# A nanobody against a plasmid stabilization protein from Verrucomicrobiota

Target sequence: MKPHGFHREALEEYARAAEDYAKISPELGGRFYDEIERLIGDVCRAPVLYRRICGPVRRHFSTVFPFAILYEDRPDHVRIVAVMPMHRDPDYWSRRTA

Starting nanobody sequence: EVQLLESGGGEVQPGGSLRLSCAASGFTLMLYAMSWYRQAPGKQREWVSTINGFWIAKYAESVKGRFTISRDNAKNTLYLQMSSLRAEDTAVYYCATESTPIFVEGVDPSDYWGQGTLVTVKP

The site on this plasmid stabilization protein had two parts. One was a helical surface, with nonpolar and aromatic residues (L11, Y14, A15, A22, Y33) among charged ones (R8, E12, R16, E19). The other comprised the strand residues H4 to F6, the adjoining loop residue H7, and R79 on another strand. The nanobody's CDR1 and CDR2 loops lay against the helices, while CDR3 mainly engaged the strands.

Residues are numbered sequentially along each chain, not by an antibody scheme. Every change was made to the nanobody, starting from the working design, meaning the best so far, and was judged against it. All structures and outcomes came from computation, and none was measured experimentally.

## 1. M30G

The CDR1 change M30G was inferior by the score. Methionine had rested against target E12 and A15, and glycine has no side chain to cover them. The design could not be placed reliably on the target, so lost packing is an inferred cause.

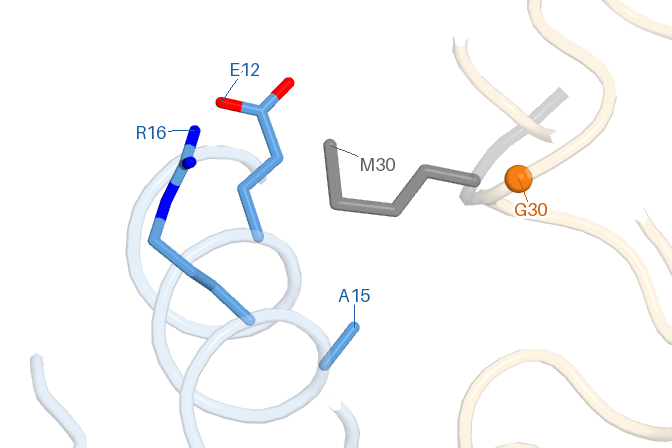
M30G beside target E12, A15 and R16, with the old side chain in gray, the new in orange and target residues in blue. Dashes in these pictures mark polar contacts in a single prediction; the text goes by what most predictions agree on, which may be fewer bonds.

## 2. F54S

With F54S in CDR2, the nanobody was predicted to bind more weakly. The phenyl ring had occupied a hydrophobic patch formed by target L11, Y14, A15 and Y33. No dependable binding geometry emerged for serine, which was probably too small and polar for that patch.

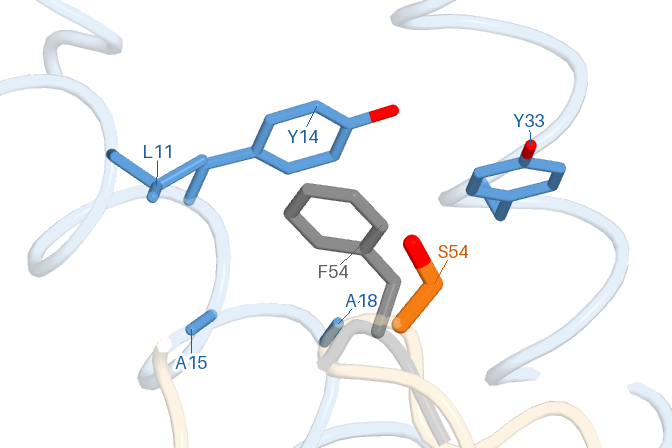
F54S laid onto the earlier design's pose, with target L11, Y14, A15, A18 and Y33.

## 3. W55A

The calculation disfavored W55A, also in CDR2. Tryptophan had lain across target E19 and A22, about a helical turn apart. A methyl group presumably could not span them, although the new complex was too uncertain to show this.

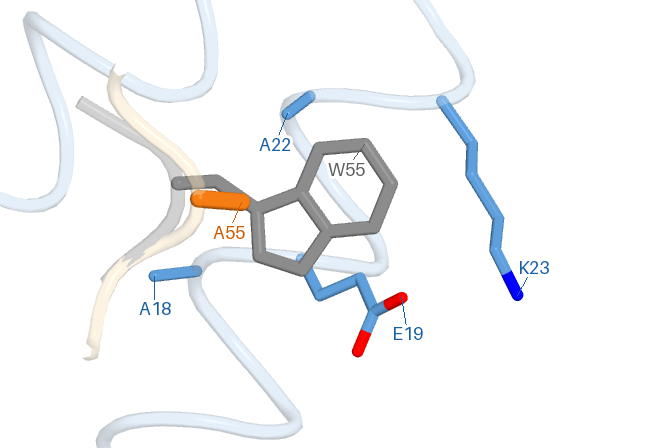
W55A with target A18, E19, A22 and K23.

## 4. W55K and E105F

Combining W55K with E105F in CDR3 weakened the modelled interaction. W55 had covered target E19 and A22, while E105 had packed against target F6, shared a backbone hydrogen bond with it and formed a salt bridge with target R79. Phenylalanine cannot supply that charge pair, but with both changes present and the new arrangement unresolved, neither could be blamed alone.

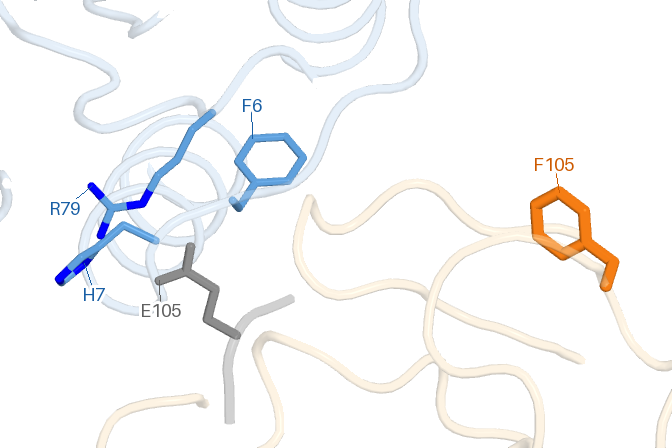
E105F superposed on the earlier design's pose, with target F6, H7 and R79.

## 5. E105L

The single change E105L was inferior by the score. Leucine could in principle pack against target F6 as glutamate had, but it offers no charge to target R79. The missing salt bridge was a plausible cause, though the design's position on the target was uncertain.

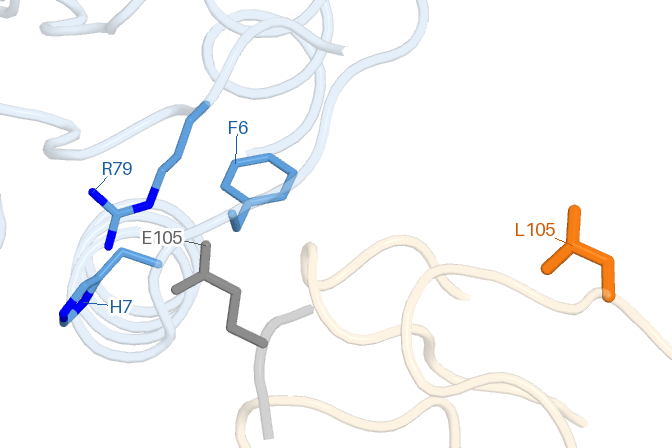
E105L laid onto the earlier design's pose, with target F6, H7 and R79.

## 6. E105S

E105S led to weaker predicted binding. Serine is polar, but it is short and neutral, and so seemed a poor substitute for a glutamate that had lain along target F6 and reached R79. There was no trustworthy model of its contacts.

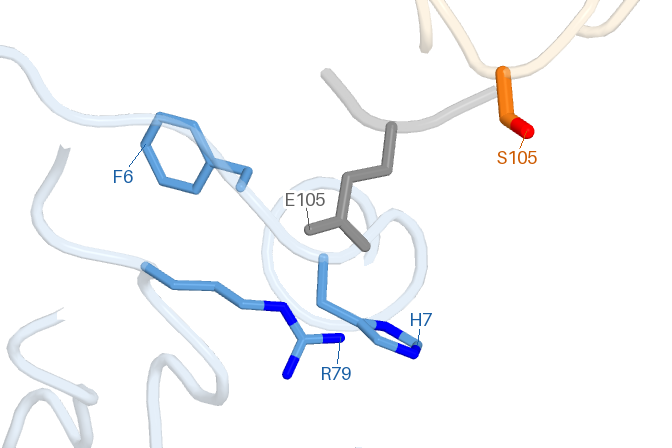
E105S overlaid on the earlier design's pose, with target F6, H7 and R79.

## 7. I56Y

In CDR2, I56Y was disfavored by the calculation. Isoleucine had made a compact nonpolar contact with target Y33. The larger phenol ring may have fitted poorly there, but the complex was not defined well enough to tell.

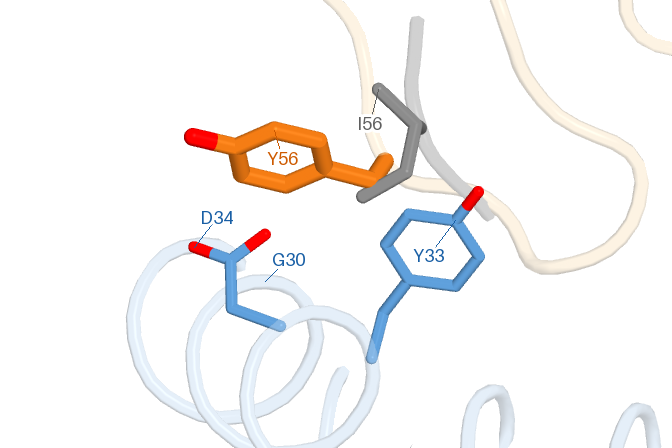
I56Y with target G30, Y33 and D34.

## 8. L31N and I56L

The modelled interaction became weaker when L31N in CDR1 was paired with I56L. Nanobody L31 had packed against target L11, and I56 against target Y33. Either the added polarity at 31 or the shifted branching at 56 could have disturbed these contacts, and no reliable structure distinguished them. The starting sequence remained the working design.

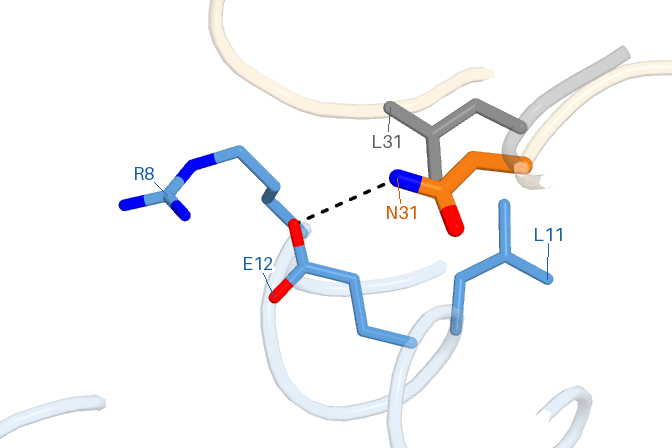
L31N with target R8, L11 and E12.

## 9. I102V and F103V

The CDR3 changes I102V and F103V were together far superior by the score, and both entered the working design. I102 had packed against target F6, whereas V102 met both H4 and F6. V103 gave up the phenylalanine's contact with target G5 but kept the backbone hydrogen bond to F6.

Nearby, nanobody V104 gained packing against target F6, and E105 against target R79, while framework N73 lost its packing against target E19. Valine is β-branched and suits an extended backbone, so the smaller pair may have let CDR3 sit more closely along the target strand. Their separate contributions were not established.

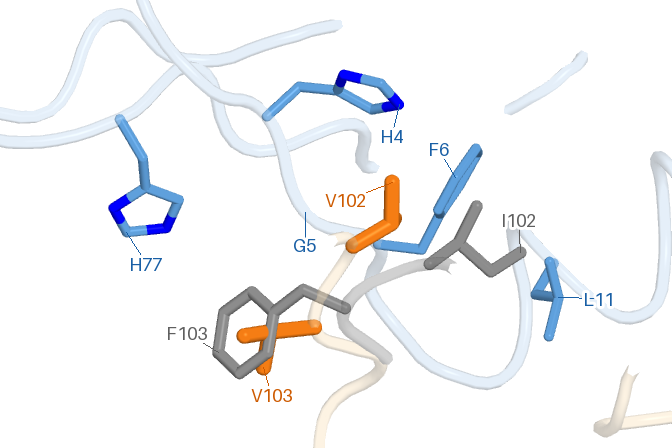
I102V and F103V with target H4, G5, F6, L11 and H77.

## 10. E105Q

After E105Q, the nanobody was predicted to bind far more weakly. In the working design, glutamate lay against target F6, H7 and R79 and formed a salt bridge with the arginine. Glutamine has nearly the same shape without the charge, which suggested that the charge mattered, although the new complex could not be modelled with confidence.

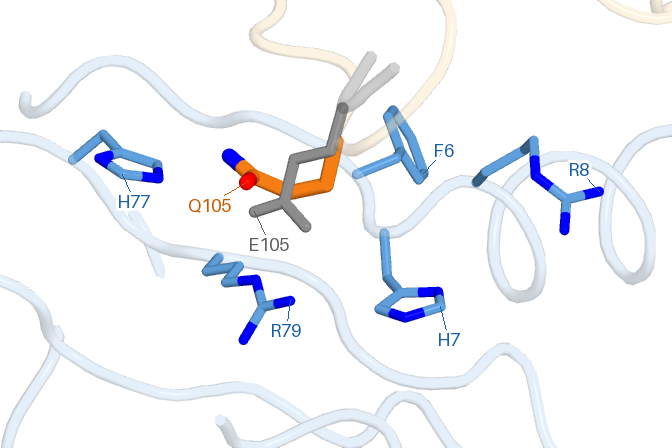
E105Q with target F6, H7, R8, H77 and R79.

## 11. V104N

The calculation strongly disfavored V104N in CDR3. Valine had nestled against target F6 and L11, linking the strand and helical parts of the site. Asparagine only grazed target G5, F6 and H77. Its amide, which is costly to withdraw from water, was probably ill suited to the hydrophobic spot that valine had filled.

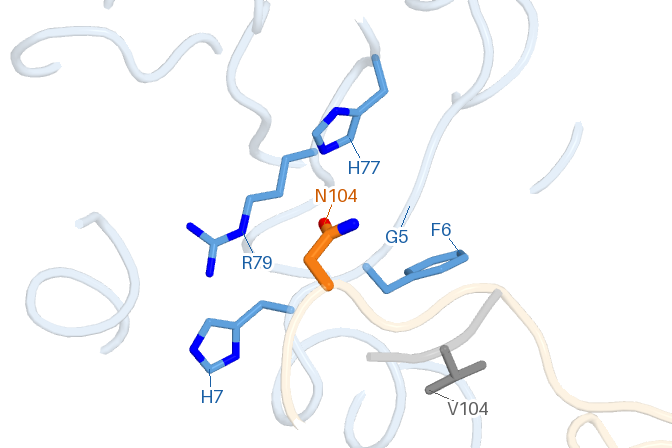
V104N with target G5, F6, H7, H77 and R79, the old binder laid onto the new pose.

## 12. W55M

W55M strengthened the modelled interaction and was carried forward. Methionine covered target E19 and A22, as tryptophan had. Framework N73 regained its packing against target E19, although nanobody D72 also came close to that like-charged residue.

Taken with W55A, this suggested that position 55 needed reach and nonpolar surface but no aromatic ring. A flexible methionine may have followed the helix better than a rigid indole.

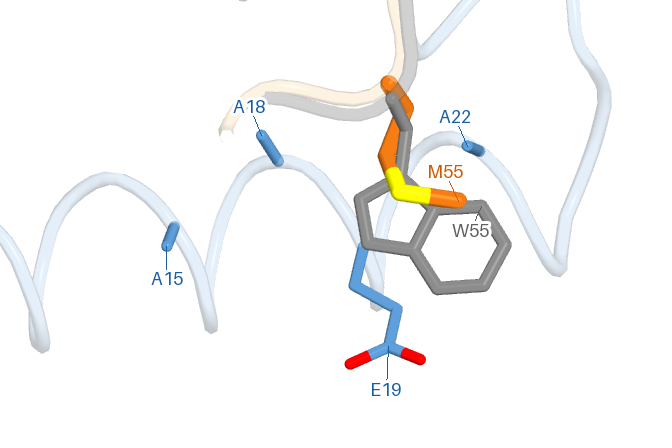
W55M with target A15, A18, E19 and A22.

## 13. M30H and I56L

A design carrying M30H and I56L was far inferior by the score. M30 had lain over target E12 and A15, and I56 had met target Y33. Histidine is stiffer and more polar than methionine, and leucine branches differently from isoleucine, so either might have spoiled the fit. The binding mode was uncertain, and neither change was tested alone.

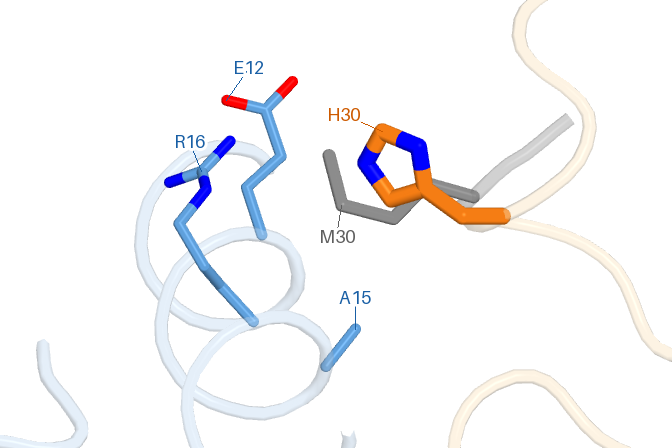
M30H with target E12, A15 and R16.

## 14. L31Q

Predicted binding was weaker with L31Q. Leucine had packed against target R8, L11 and E12, whereas glutamine retained only the L11 packing and formed a hydrogen bond to E12. That bond apparently did not repay the lost contact. The hydrocarbon stems of charged residues can be useful partners for a nonpolar side chain.

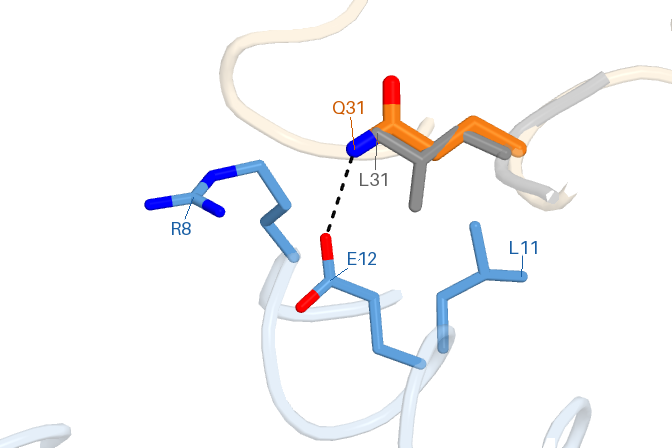
L31Q with target R8, L11 and E12.

## 15. G53I and V102M

Together, G53I in CDR2 and V102M made the modelled interaction much weaker. Glycine had scarcely reached target A15, and isoleucine now packed against target L11. M102 kept the contact with target F6 but lost H4.

Elsewhere, nanobody F54 gained target A18, and the backbone of G106 formed a hydrogen bond to target R8. However, V104 no longer packed against target F6, nor E105 against target H7. The disturbed seating of CDR3 may have outweighed the gains, though it could not be assigned to either change.

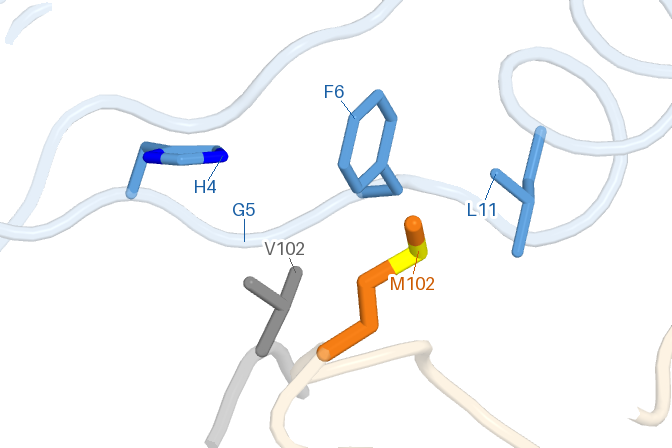
V102M with target H4, G5, F6 and L11.

## 16. E105D

E105D was heavily disfavored by the calculation. Aspartate preserved the salt bridge to target R79, the backbone hydrogen bond to target F6 and the contact with target H7. Shorter by a methylene group, it lost the packing against F6 and R79, while nanobody F54 gained contact with target A18. Charge alone thus appeared insufficient without glutamate's length.

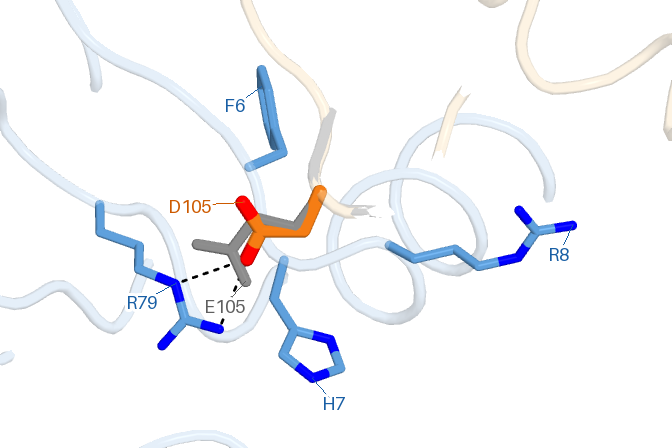
E105D with target F6, H7, R8 and R79.

## 17. M30D and V102H

The design with M30D and V102H was predicted to bind much more weakly. M30 had packed against target E12 and A15, and V102 against target H4 and F6. Aspartate might have been repelled by E12, and histidine might have fitted the strand poorly. Without a credible model of the complex, both explanations remained conjecture.

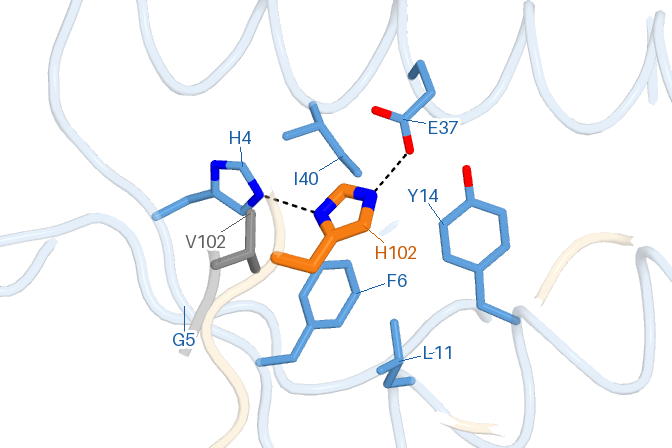
V102H with target H4, G5, F6, L11, Y14, E37 and I40.

## 18. G53S

G53S was superior by the score and joined the working design. Glycine had only brushed target A15, and serine made similarly marginal contact with target L11 and A15. These contacts did not explain the gain.

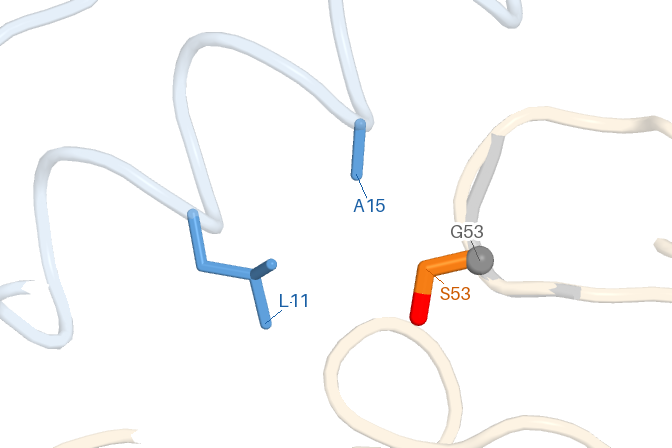
G53S with target L11 and A15.

## The final design and the target's preferences

The best design overall carried G53S, W55M, I102V and F103V. It was far superior to the start by the score, and its interface was predicted with confidence.

Final nanobody sequence: EVQLLESGGGEVQPGGSLRLSCAASGFTLMLYAMSWYRQAPGKQREWVSTINSFMIAKYAESVKGRFTISRDNAKNTLYLQMSSLRAEDTAVYYCATESTPVVVEGVDPSDYWGQGTLVTVKP

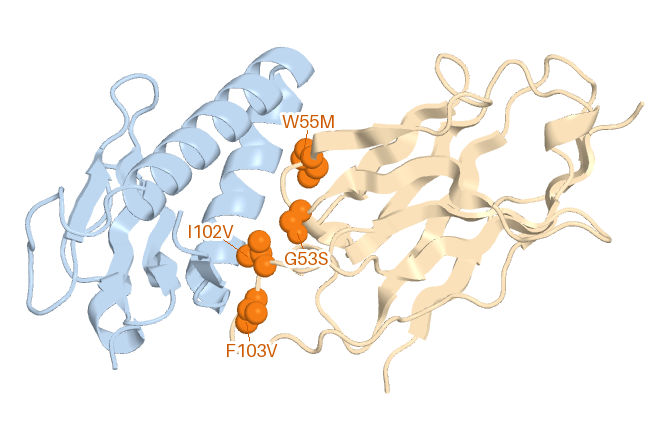
The whole final complex, with the target in pale blue, the nanobody in pale orange and side chains that differ from the start as orange spheres.

Along the target strand, the predictions favored compact valines at nanobody positions 102 to 104, with backbone hydrogen bonds from 103 and 105 to target F6. At 105 they preferred glutamate to every alternative tried, apparently because it combined a charge for target R79 with enough length to pack against F6 and R79.

On the helices, they favored nonpolar side chains: M30 against target E12, A15 and R16, L31 against target R8, L11 and E12, and I56 against target Y33. Aromatic F54 covered the patch of target L11, Y14, A15 and Y33. Flexible methionine was preferred at 55, over target E19 and A22, and serine at 53, while framework N73 supplied a hydrogen bond to target E19.

The calculations argued against very small residues at 30, 54 or 55, polar amides at 31 or 104, tyrosine at 56, and a neutral or shortened side chain at 105.